Shaping a nanobody interface against a PTS EIIA domain

A protein surface that mixes exposed hydrocarbon with charged groups poses a double problem: a binder must cover the nonpolar parts while leaving each polar group either a partner or access to water. The target here, a PTS EIIA type-1 domain-containing protein from Mycoplasmatota, offered such a site, with leucines, valines, a methionine and aromatic rings lying among acidic and basic side chains. All structures and outcomes below were computed from predicted interfaces, not measured.

Target sequence: MLLSFKKPIEGTYLDITHAKDDVFSQKLLGPGFVVKPINPQIVSPIYGKIKMIYPTHHAIAISNDEVDILIHVGLNETLRNPSYFKLHVSLHDEVKQGDLLLELLIKDLELKEQDLSTPVVFVQKKDFKILETNHDILTLDIKD

Starting nanobody sequence: EVQLVESGGGLVQAGGSLRLSCVASGITLSESLAAWYRQPPGNERDWVATILDSFTNYADSVKGRFTVSRDNAKNTLYLQMNSLEPEDTATYYCWDRYNKIWGQGTLVTVSS

Here is the predicted structure of the unmutated complex.
Amino acid sequence: MLLSFKKPIEGTYLDITHAKDDVFSQKLLGPGFVVKPINPQIVSPIYGKIKMIYPTHHAIAISNDEVDILIHVGLNETLRNPSYFKLHVSLHDEVKQGDLLLELLIKDLELKEQDLSTPVVFVQKKDFKILETNHDILTLDIKD
Amino acid sequence: EVQLVESGGGLVQAGGSLRLSCVASGITLSESLAAWYRQPPGNERDWVATILDSFTNYADSVKGRFTVSRDNAKNTLYLQMNSLEPEDTATYYCWDRYNKIWGQGTLVTVSS
Repeated sequence: MLLSFKKPIEGTYLDITHAKDDVFSQKLLGPGFVVKPINPQIVSPIYGKIKMIYPTHHAIAISNDEVDILIHVGLNETLRNPSYFKLHVSLHDEVKQGDLLLELLIKDLELKEQDLSTPVVFVQKKDFKILETNHDILTLDIKD
Repeated sequence: EVQLVESGGGLVQAGGSLRLSCVASGITLSESLAAWYRQPPGNERDWVATILDSFTNYADSVKGRFTVSRDNAKNTLYLQMNSLEPEDTATYYCWDRYNKIWGQGTLVTVSS
């Protein structure tokens, strides 16, 4: 199916197989990207509804009728602390593509060289292909 | 101490069903990313299923036949295995990403 996808994080995008974590790199939750962020803001990649906010606030999922998109900030356990994040949404909120979801509170982090690599996962999907790129908006073909 | 303990394995005929349990202590499974793996005799450990909150994913070989679930009140992970086939014969392990720990395993043998 075709999806209009806004890059949720400003940064360097690689295929999820480049994640330094076997769960993500082996696509055990699905295919996607891993992003090395350069900006603390995380926005909604799609028009949809907030389906999940993990208790530690480092993971959030946005859903529509066709896809669940998981954004999992960081690959190490030191980011599993809600004090490092500011939520701008609540569970079940409807969001538009580009709406602010989550902010990293960088100044509250004492972690120089902290790996902030962030998986962005199309949950339970098989694959995807980028058909078109227009600035930070991608047209994706997502395979079940 | 942190511990995962699998149970529910045994001998079953092809086409049958089993439910495996993985009881956790010293960790809270609802706050973790957990998985089931299996190791067939003489082979490497293969991924079976993953669970994070309400999201699940499955290896192609078990999709539609196996269901992973969690009971947070009992701090227990389950694997419901239906339509079992002889190639499902393996030692089944639960695994927790947060602590990077494995259970001891429970043996499932599927006879034809």

Residues are numbered sequentially along each chain, not by an antibody scheme. The starting nanobody met the target with all three binding loops (CDR1, CDR2 and CDR3) and a few framework residues. Each candidate was made from, and compared with, the best design so far, called the template. Replacements were carried forward only when the candidate improved on it.

1. The first candidate changed Leu33 to Met in CDR1, where the leucine rested against the target's Val23. Computed binding stayed about the same, and leucine was retained. Methionine reached target Phe24 and Leu29 as well as Val23, but the cost of ordering a more flexible chain may have offset the wider contact.

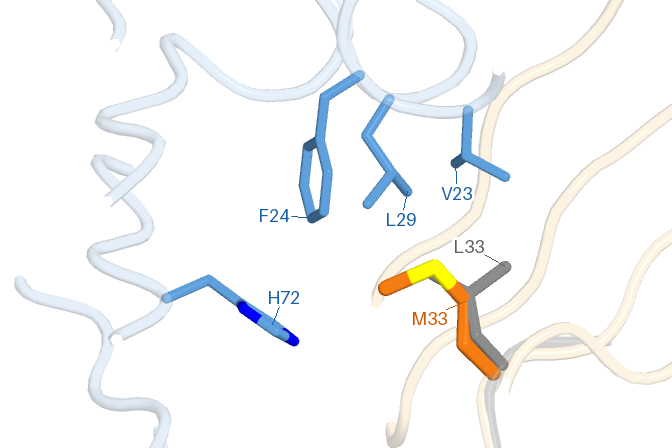
Leu33 to Met is shown with the old side chain in gray, the new one in orange, and target Val23, Phe24, Leu29 and His72 in blue. The close-ups each come from a single predicted structure, whose polar contacts are dashed; a bond that most other predictions lack is treated as absent in the text.

2. Ser30 to Tyr enlarged a CDR1 residue that only grazed the target's Tyr54. The model found no real difference in binding, so the template stood. Tyr30 formed a backbone hydrogen bond with Tyr54, but its ring apparently found nothing useful to cover.

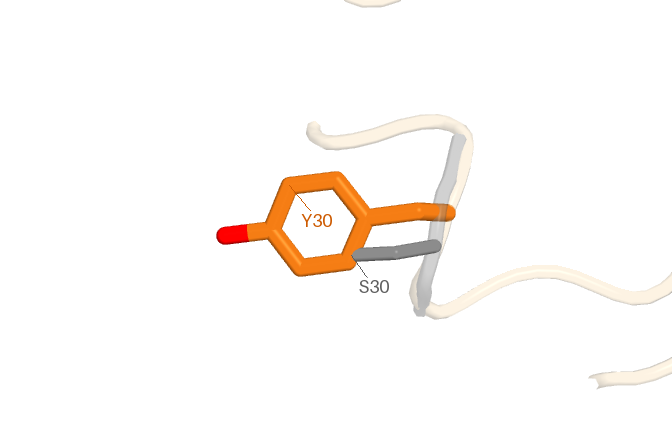
Ser30 to Tyr is shown, with no target residue near enough to be drawn.

3. In CDR3, Tyr98 to Asn removed a ring that lay against the target's Arg80. This candidate was predicted to bind about as tightly as the template and was set aside. The asparagine touched target Glu77 instead, suggesting that one modest contact had been traded for another.

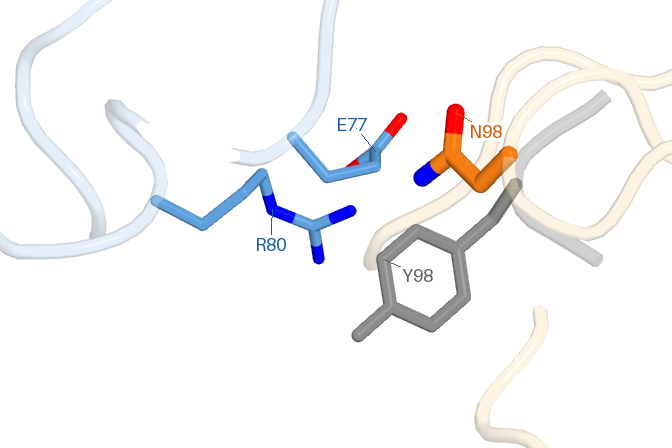
Tyr98 to Asn is shown beside target Glu77 and Arg80.

4. Ser54 to Val altered a CDR2 position that had no steady contact with the target. Computed binding went up, and the candidate became the template. Valine settled against the target's Lys51. A lysine carries four methylene groups beneath its charged tip, and these probably gave the small hydrophobic side chain a suitable surface.

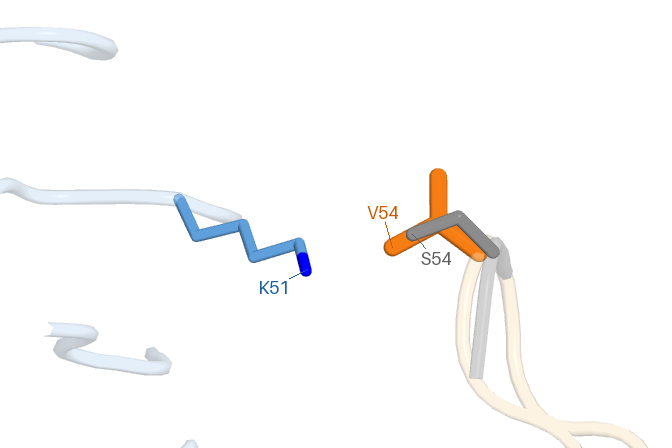
Ser54 to Val is shown next to target Lys51.

5. Tyr98 to His exchanged one ring for another, at a position that in the new template touched both Glu77 and Arg80 of the target. Predicted binding was essentially unchanged, and tyrosine stayed. Histidine kept both contacts and hydrogen-bonded to Glu77, which also gained a salt bridge with binder Arg97. Meanwhile binder Lys63 came close to target Lys126, and repulsion between them may have offset these gains.

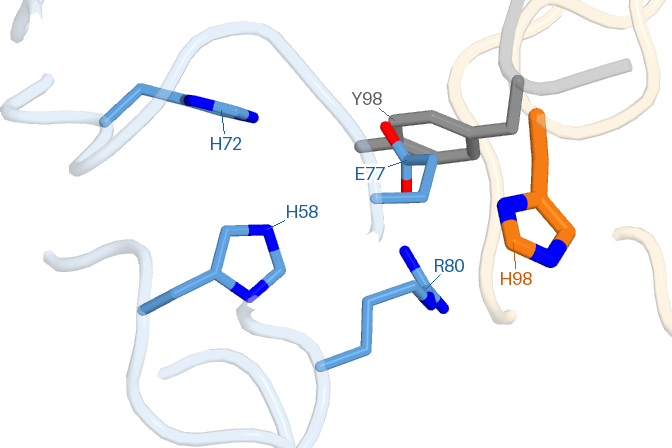
Tyr98 to His is shown among target His58, His72, Glu77 and Arg80.

6. Two replacements came together, Thr50 to Asp in CDR2 and Tyr98 to Ser. The threonine had touched the target's Leu29, and the tyrosine its Glu77 and Arg80. By the model, the candidate was far less likely to bind. It could not be placed reliably on the target, so no new contacts could be read. Putting a carboxylate beside leucine was a plausible cause, although the serine may have contributed.

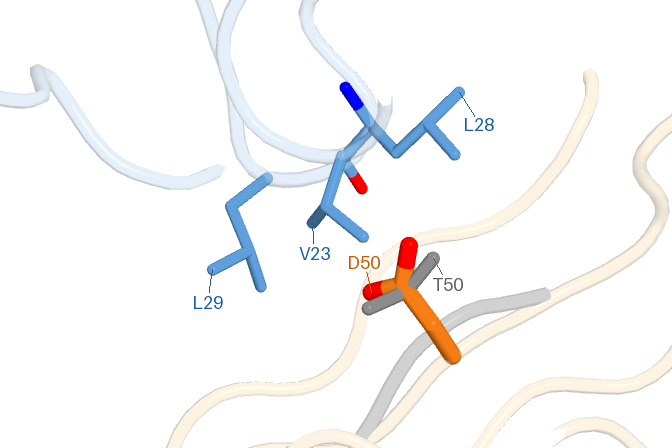
Thr50 to Asp is laid onto the template's pose near target Val23, Leu28 and Leu29.

7. Tyr98 to Asp put a short acidic side chain in place of the ring that contacted target Glu77 and Arg80. The candidate was predicted to bind more tightly and was adopted as the template. Aspartate stayed against Arg80 and formed a salt bridge with it, though binder Lys63 again approached target Lys126. Since asparagine and histidine had made little difference here, the negative charge was the likely source of the gain.

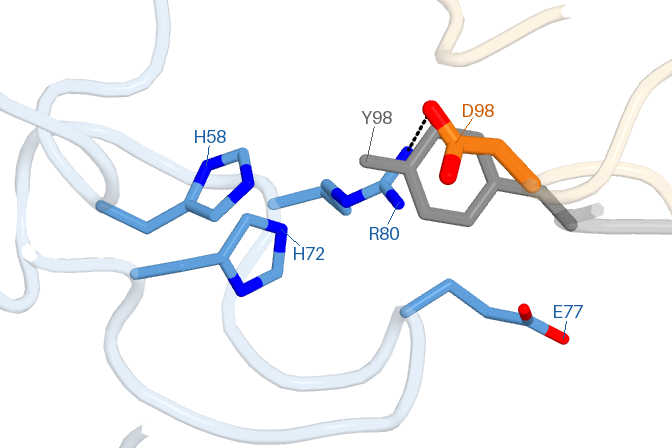
Tyr98 to Asp is shown with target His58, His72, Glu77 and Arg80.

8. Asp53 to Glu added one methylene group to a CDR2 residue lying against the target's Met52. Computed binding went down, and aspartate was kept. Glutamate touched target Tyr54 as well as Met52, but the salt bridge from binder Asp98 to target Arg80 disappeared. The longer chain may have shifted the fit enough to cost an interaction in another loop.

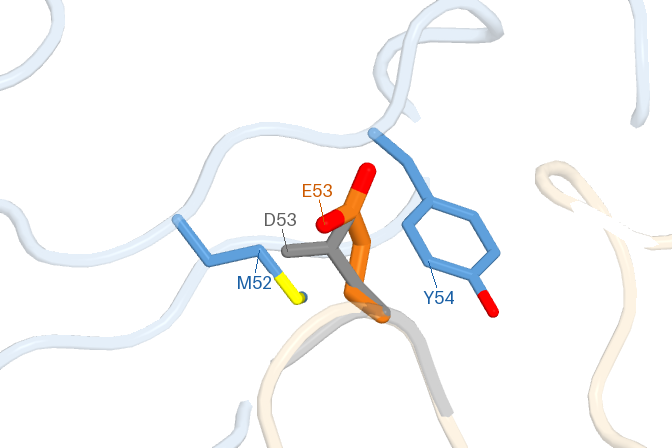
Asp53 to Glu is shown beside target Met52 and Tyr54.

9. Ser30 to Pro was combined with Thr50 to Glu. The serine had made only glancing contact with the target's Tyr54, while the threonine sat against its Leu29. Predicted binding fell steeply, and no dependable arrangement of the complex emerged. Proline could have strained CDR1, so the cause was not isolated. Still, both candidates with an acid at position 50 had fared badly, suggesting that its nonpolar surroundings disfavored negative charge.

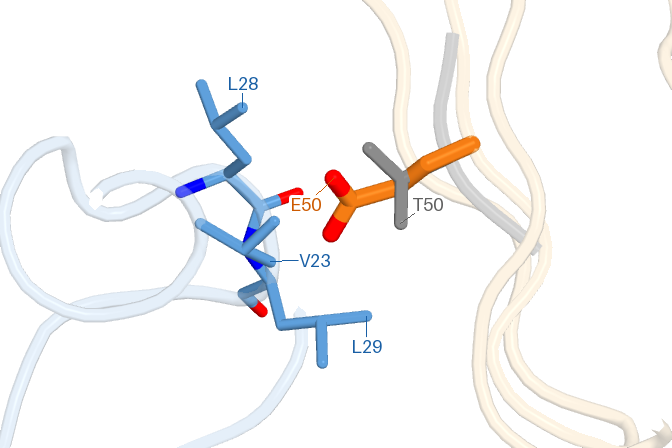
Thr50 to Glu is superimposed on the template's pose near target Val23, Leu28 and Leu29.

10. Arg97 to Lys conserved a positive charge in CDR3. The arginine had formed a salt bridge with the target's Asp21, leaned on Val23 and hydrogen-bonded to the backbone of Leu75. The lysine version was predicted to bind more weakly and was dropped. It preserved the first two interactions but lost the backbone bond. Arginine's broad guanidinium group could probably serve two polar partners where lysine's single amino group could not.

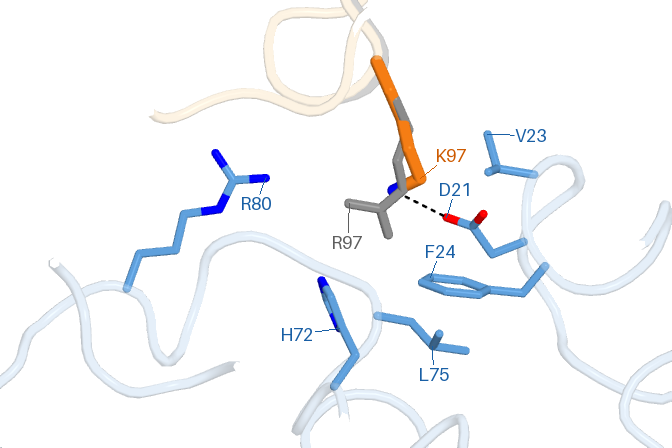
Arg97 to Lys is shown amid target Asp21, Val23, Phe24, His72, Leu75 and Arg80.

11. Asn57 to Tyr replaced a CDR2 amide that hydrogen-bonded to the backbone of target Leu28 and nestled against that residue and Gln124. Binding became far less likely, by the model, and asparagine remained. With no trustworthy structure of this complex, the reason could only be inferred: the bulky ring probably could neither fit the space nor reproduce the hydrogen bond.

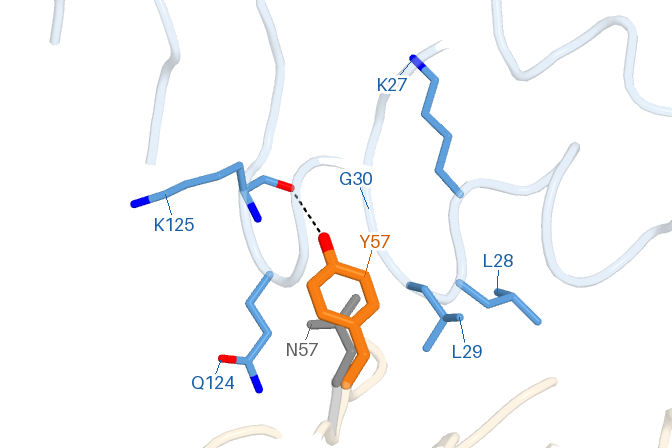
Asn57 to Tyr is shown near target Lys27, Leu28, Leu29, Gly30, Gln124 and Lys125.

12. The next candidate paired Ser32 to Tyr with Leu52 to Arg. Ser32 had made a backbone hydrogen bond with the target's Tyr54, and Leu52 had lain against that tyrosine and target Leu70. Computed binding dropped sharply, leaving the nanobody's placement uncertain, and the pair was discarded. Arginine may have buried a charge on a hydrophobic patch, or the new tyrosine may have crowded the interface; the two effects could not be separated.

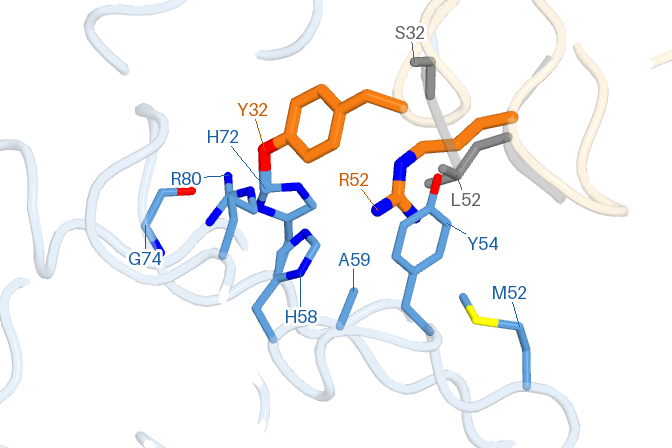
Leu52 to Arg and Ser32 to Tyr are shown with target residues including Met52, Tyr54, His58, His72 and Arg80.

13. Arg97 to Lys returned together with Asp98 to Asn. Arg97 had engaged the target's Asp21, Val23 and Leu75 backbone, and Asp98 had paired with its Arg80. This candidate was predicted to bind far more weakly. Lysine again missed the backbone bond, asparagine merely brushed target Glu77, and binder Leu52 lost contact with target Leu70. The decline exceeded that from lysine alone, which supported a real contribution from the salt bridge at position 98.

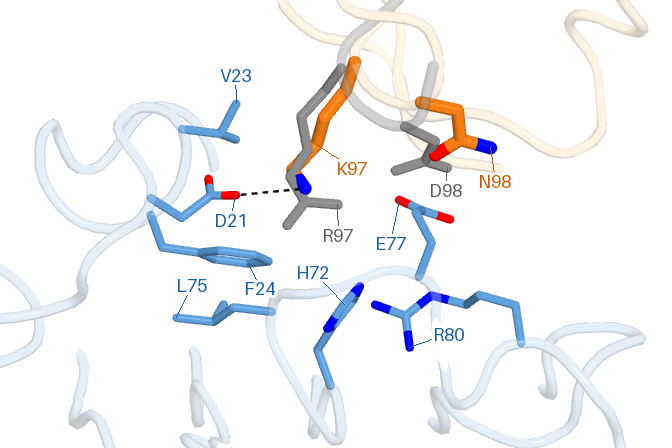
Arg97 to Lys and Asp98 to Asn are shown with target residues including Asp21, Val23, Leu75, Glu77 and Arg80.

14. Glu31 to Tyr in CDR1 accompanied Phe55 to Leu in CDR2. Glu31 had made a backbone hydrogen bond with target Tyr54, while Phe55 had contacted target Lys51, Met52, Ala61, Asp68 and Val123. Computed binding rose, and both replacements entered the template. Tyr31 kept the backbone bond and added contact with target Tyr54 and Pro55. Leu55 retained all of the phenylalanine's neighbors and also reached target Leu70, and binder Leu52 gained contact with target Met52. Closer nonpolar fit was the likely reason, though neither replacement could be credited alone.

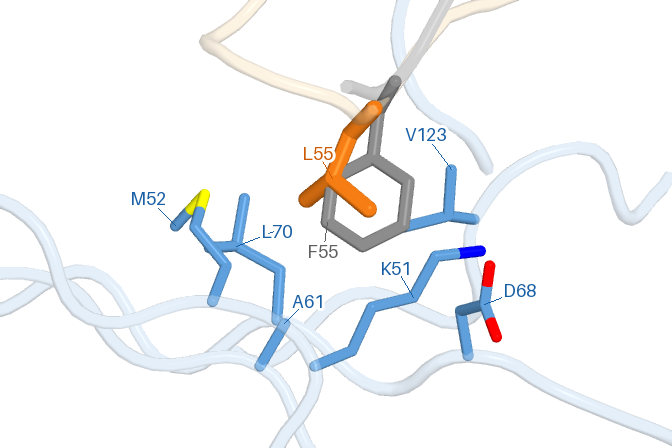
Phe55 to Leu is shown among target Lys51, Met52, Ala61, Asp68, Leu70 and Val123.

15. Tyr31 to His was tried with Asp53 to Glu. The tyrosine had covered the target's Tyr54 and Pro55, with a backbone bond to the former, and the aspartate had touched its Met52. The model predicted weaker binding, so neither was kept. Histidine preserved the tyrosine's contacts and glutamate again reached Tyr54, but binder Leu33 parted from target Leu29. Glutamate was the stronger suspect, having already been unfavorable alone.

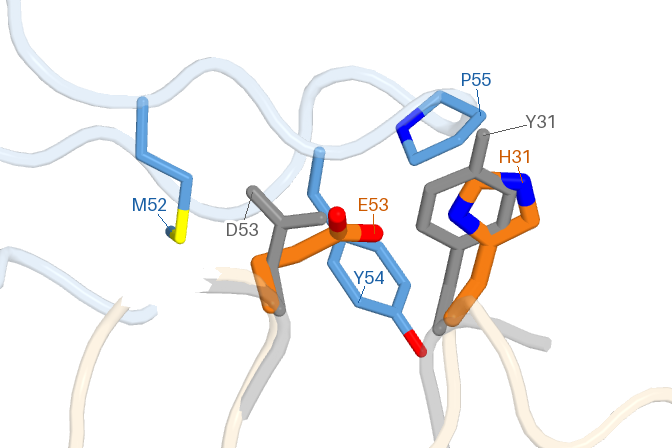
Tyr31 to His and Asp53 to Glu are shown beside target Met52, Tyr54 and Pro55.

16. Asn57 to Tyr was next joined by Arg97 to Thr. Asn57 had bonded to the target's Leu28 backbone and touched Leu28, Leu29 and Gln124. Arg97 had held target Asp21, Val23 and Leu75, while lying near the like charge of Arg80. The candidate was much less likely to bind, by the model, and its position on the target was unresolved. Any relief of repulsion was apparently small beside the removal of two side chains that bonded to the target's backbone.

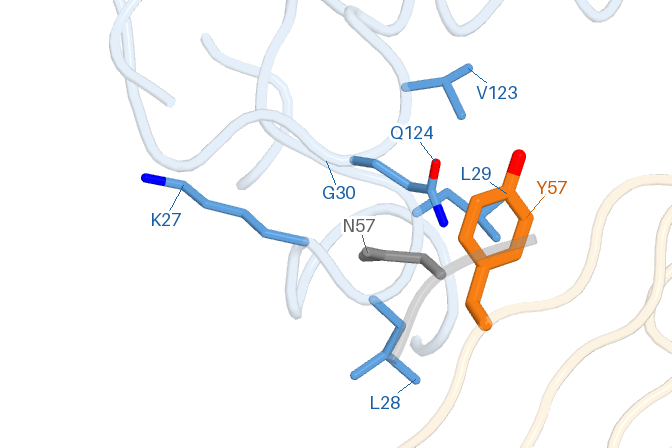
Asn57 to Tyr is shown with target Lys27, Leu28, Leu29, Gly30, Val123 and Gln124.

17. Asn57 to Ile substituted a hydrocarbon of fairly similar size for the amide that bonded to the target's Leu28 backbone and touched Leu29 and Gln124. Computed binding went down by a large margin. Isoleucine contacted target Leu29, Val123 and Gln124, but the hydrogen bond was gone, as was the one from binder Thr50 to the same backbone. Binder Tyr31 and Leu33 also lost packing against target Tyr54 and Phe24, respectively. Taken with the tyrosine result, this suggested that asparagine's hydrogen bond helped to position the wider interface.

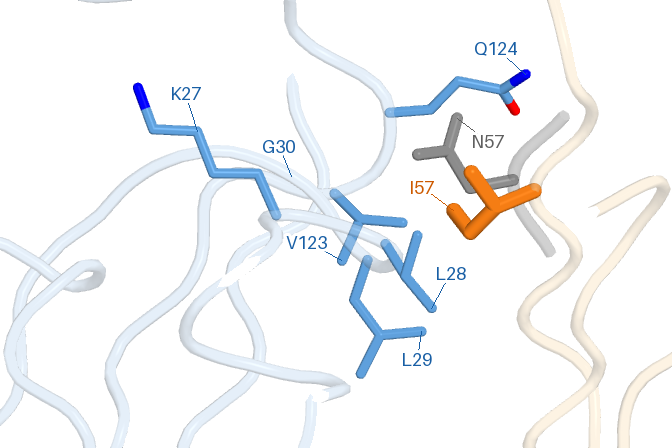
Asn57 to Ile is shown near target Lys27, Leu28, Leu29, Gly30, Val123 and Gln124.

18. Tyr31 to His was made alone, changing the ring that lay over the target's Tyr54 and Pro55. Predicted binding held about level, and the template was unchanged. Histidine kept the backbone bond and the Pro55 contact but no longer rested on Tyr54, which instead gained contacts from binder Ser30 and Asp53, perhaps in compensation. Binder Leu33 again left target Leu29. The result pointed to Glu53 as the main liability in candidate 15.

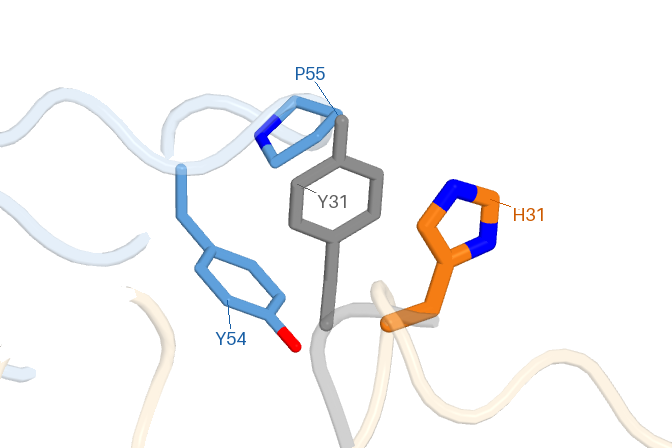
Tyr31 to His is shown next to target Tyr54 and Pro55.

The best design overall was candidate 14, which carried Glu31 to Tyr, Ser54 to Val, Phe55 to Leu and Tyr98 to Asp. It was predicted to bind far more tightly than the starting nanobody, and its interface was modelled with confidence.

Final nanobody sequence: EVQLVESGGGLVQAGGSLRLSCVASGITLSYSLAAWYRQPPGNERDWVATILDVLTNYADSVKGRFTVSRDNAKNTLYLQMNSLEPEDTATYYCWDRDNKIWGQGTLVTVSS

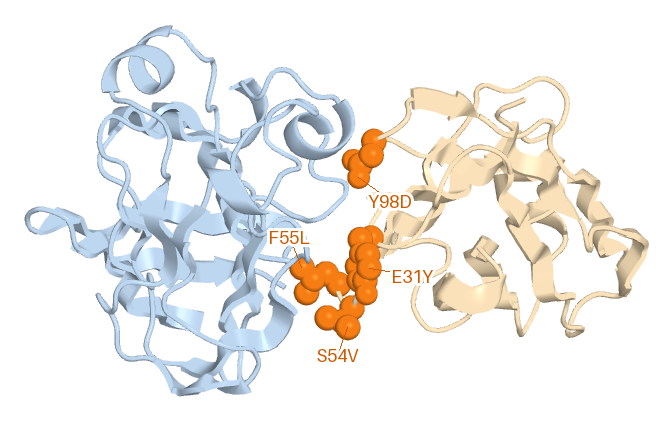
The whole final complex is shown with the target in pale blue, the binder in pale orange, and side chains that differ from the start as orange spheres.

Against this target, the predictions favored nonpolar contact held in place by a few precise polar interactions. Aliphatic side chains at binder positions 52, 54 and 55 covered the surface around target Lys51, Met52 and Leu70. Leucine or methionine served at position 33, near target Val23, and tyrosine or histidine at position 31, beside target Pro55. The polar preferences were stricter: asparagine at 57 for the target's Leu28 backbone, arginine at 97 for its Asp21 and Leu75 backbone, and aspartate at 98 for its Arg80.

The predictions argued against a bulky or hydrophobic substitute for binder Asn57, and even against the conservative replacements Arg97 to Lys and Asp53 to Glu. Acids at position 50, arginine at 52 and tyrosine at 32 also looked unfavorable, although each was seen only alongside another replacement. Added contact was not enough in itself, and the favored designs gained it while preserving the hydrogen bonds to the target's backbone.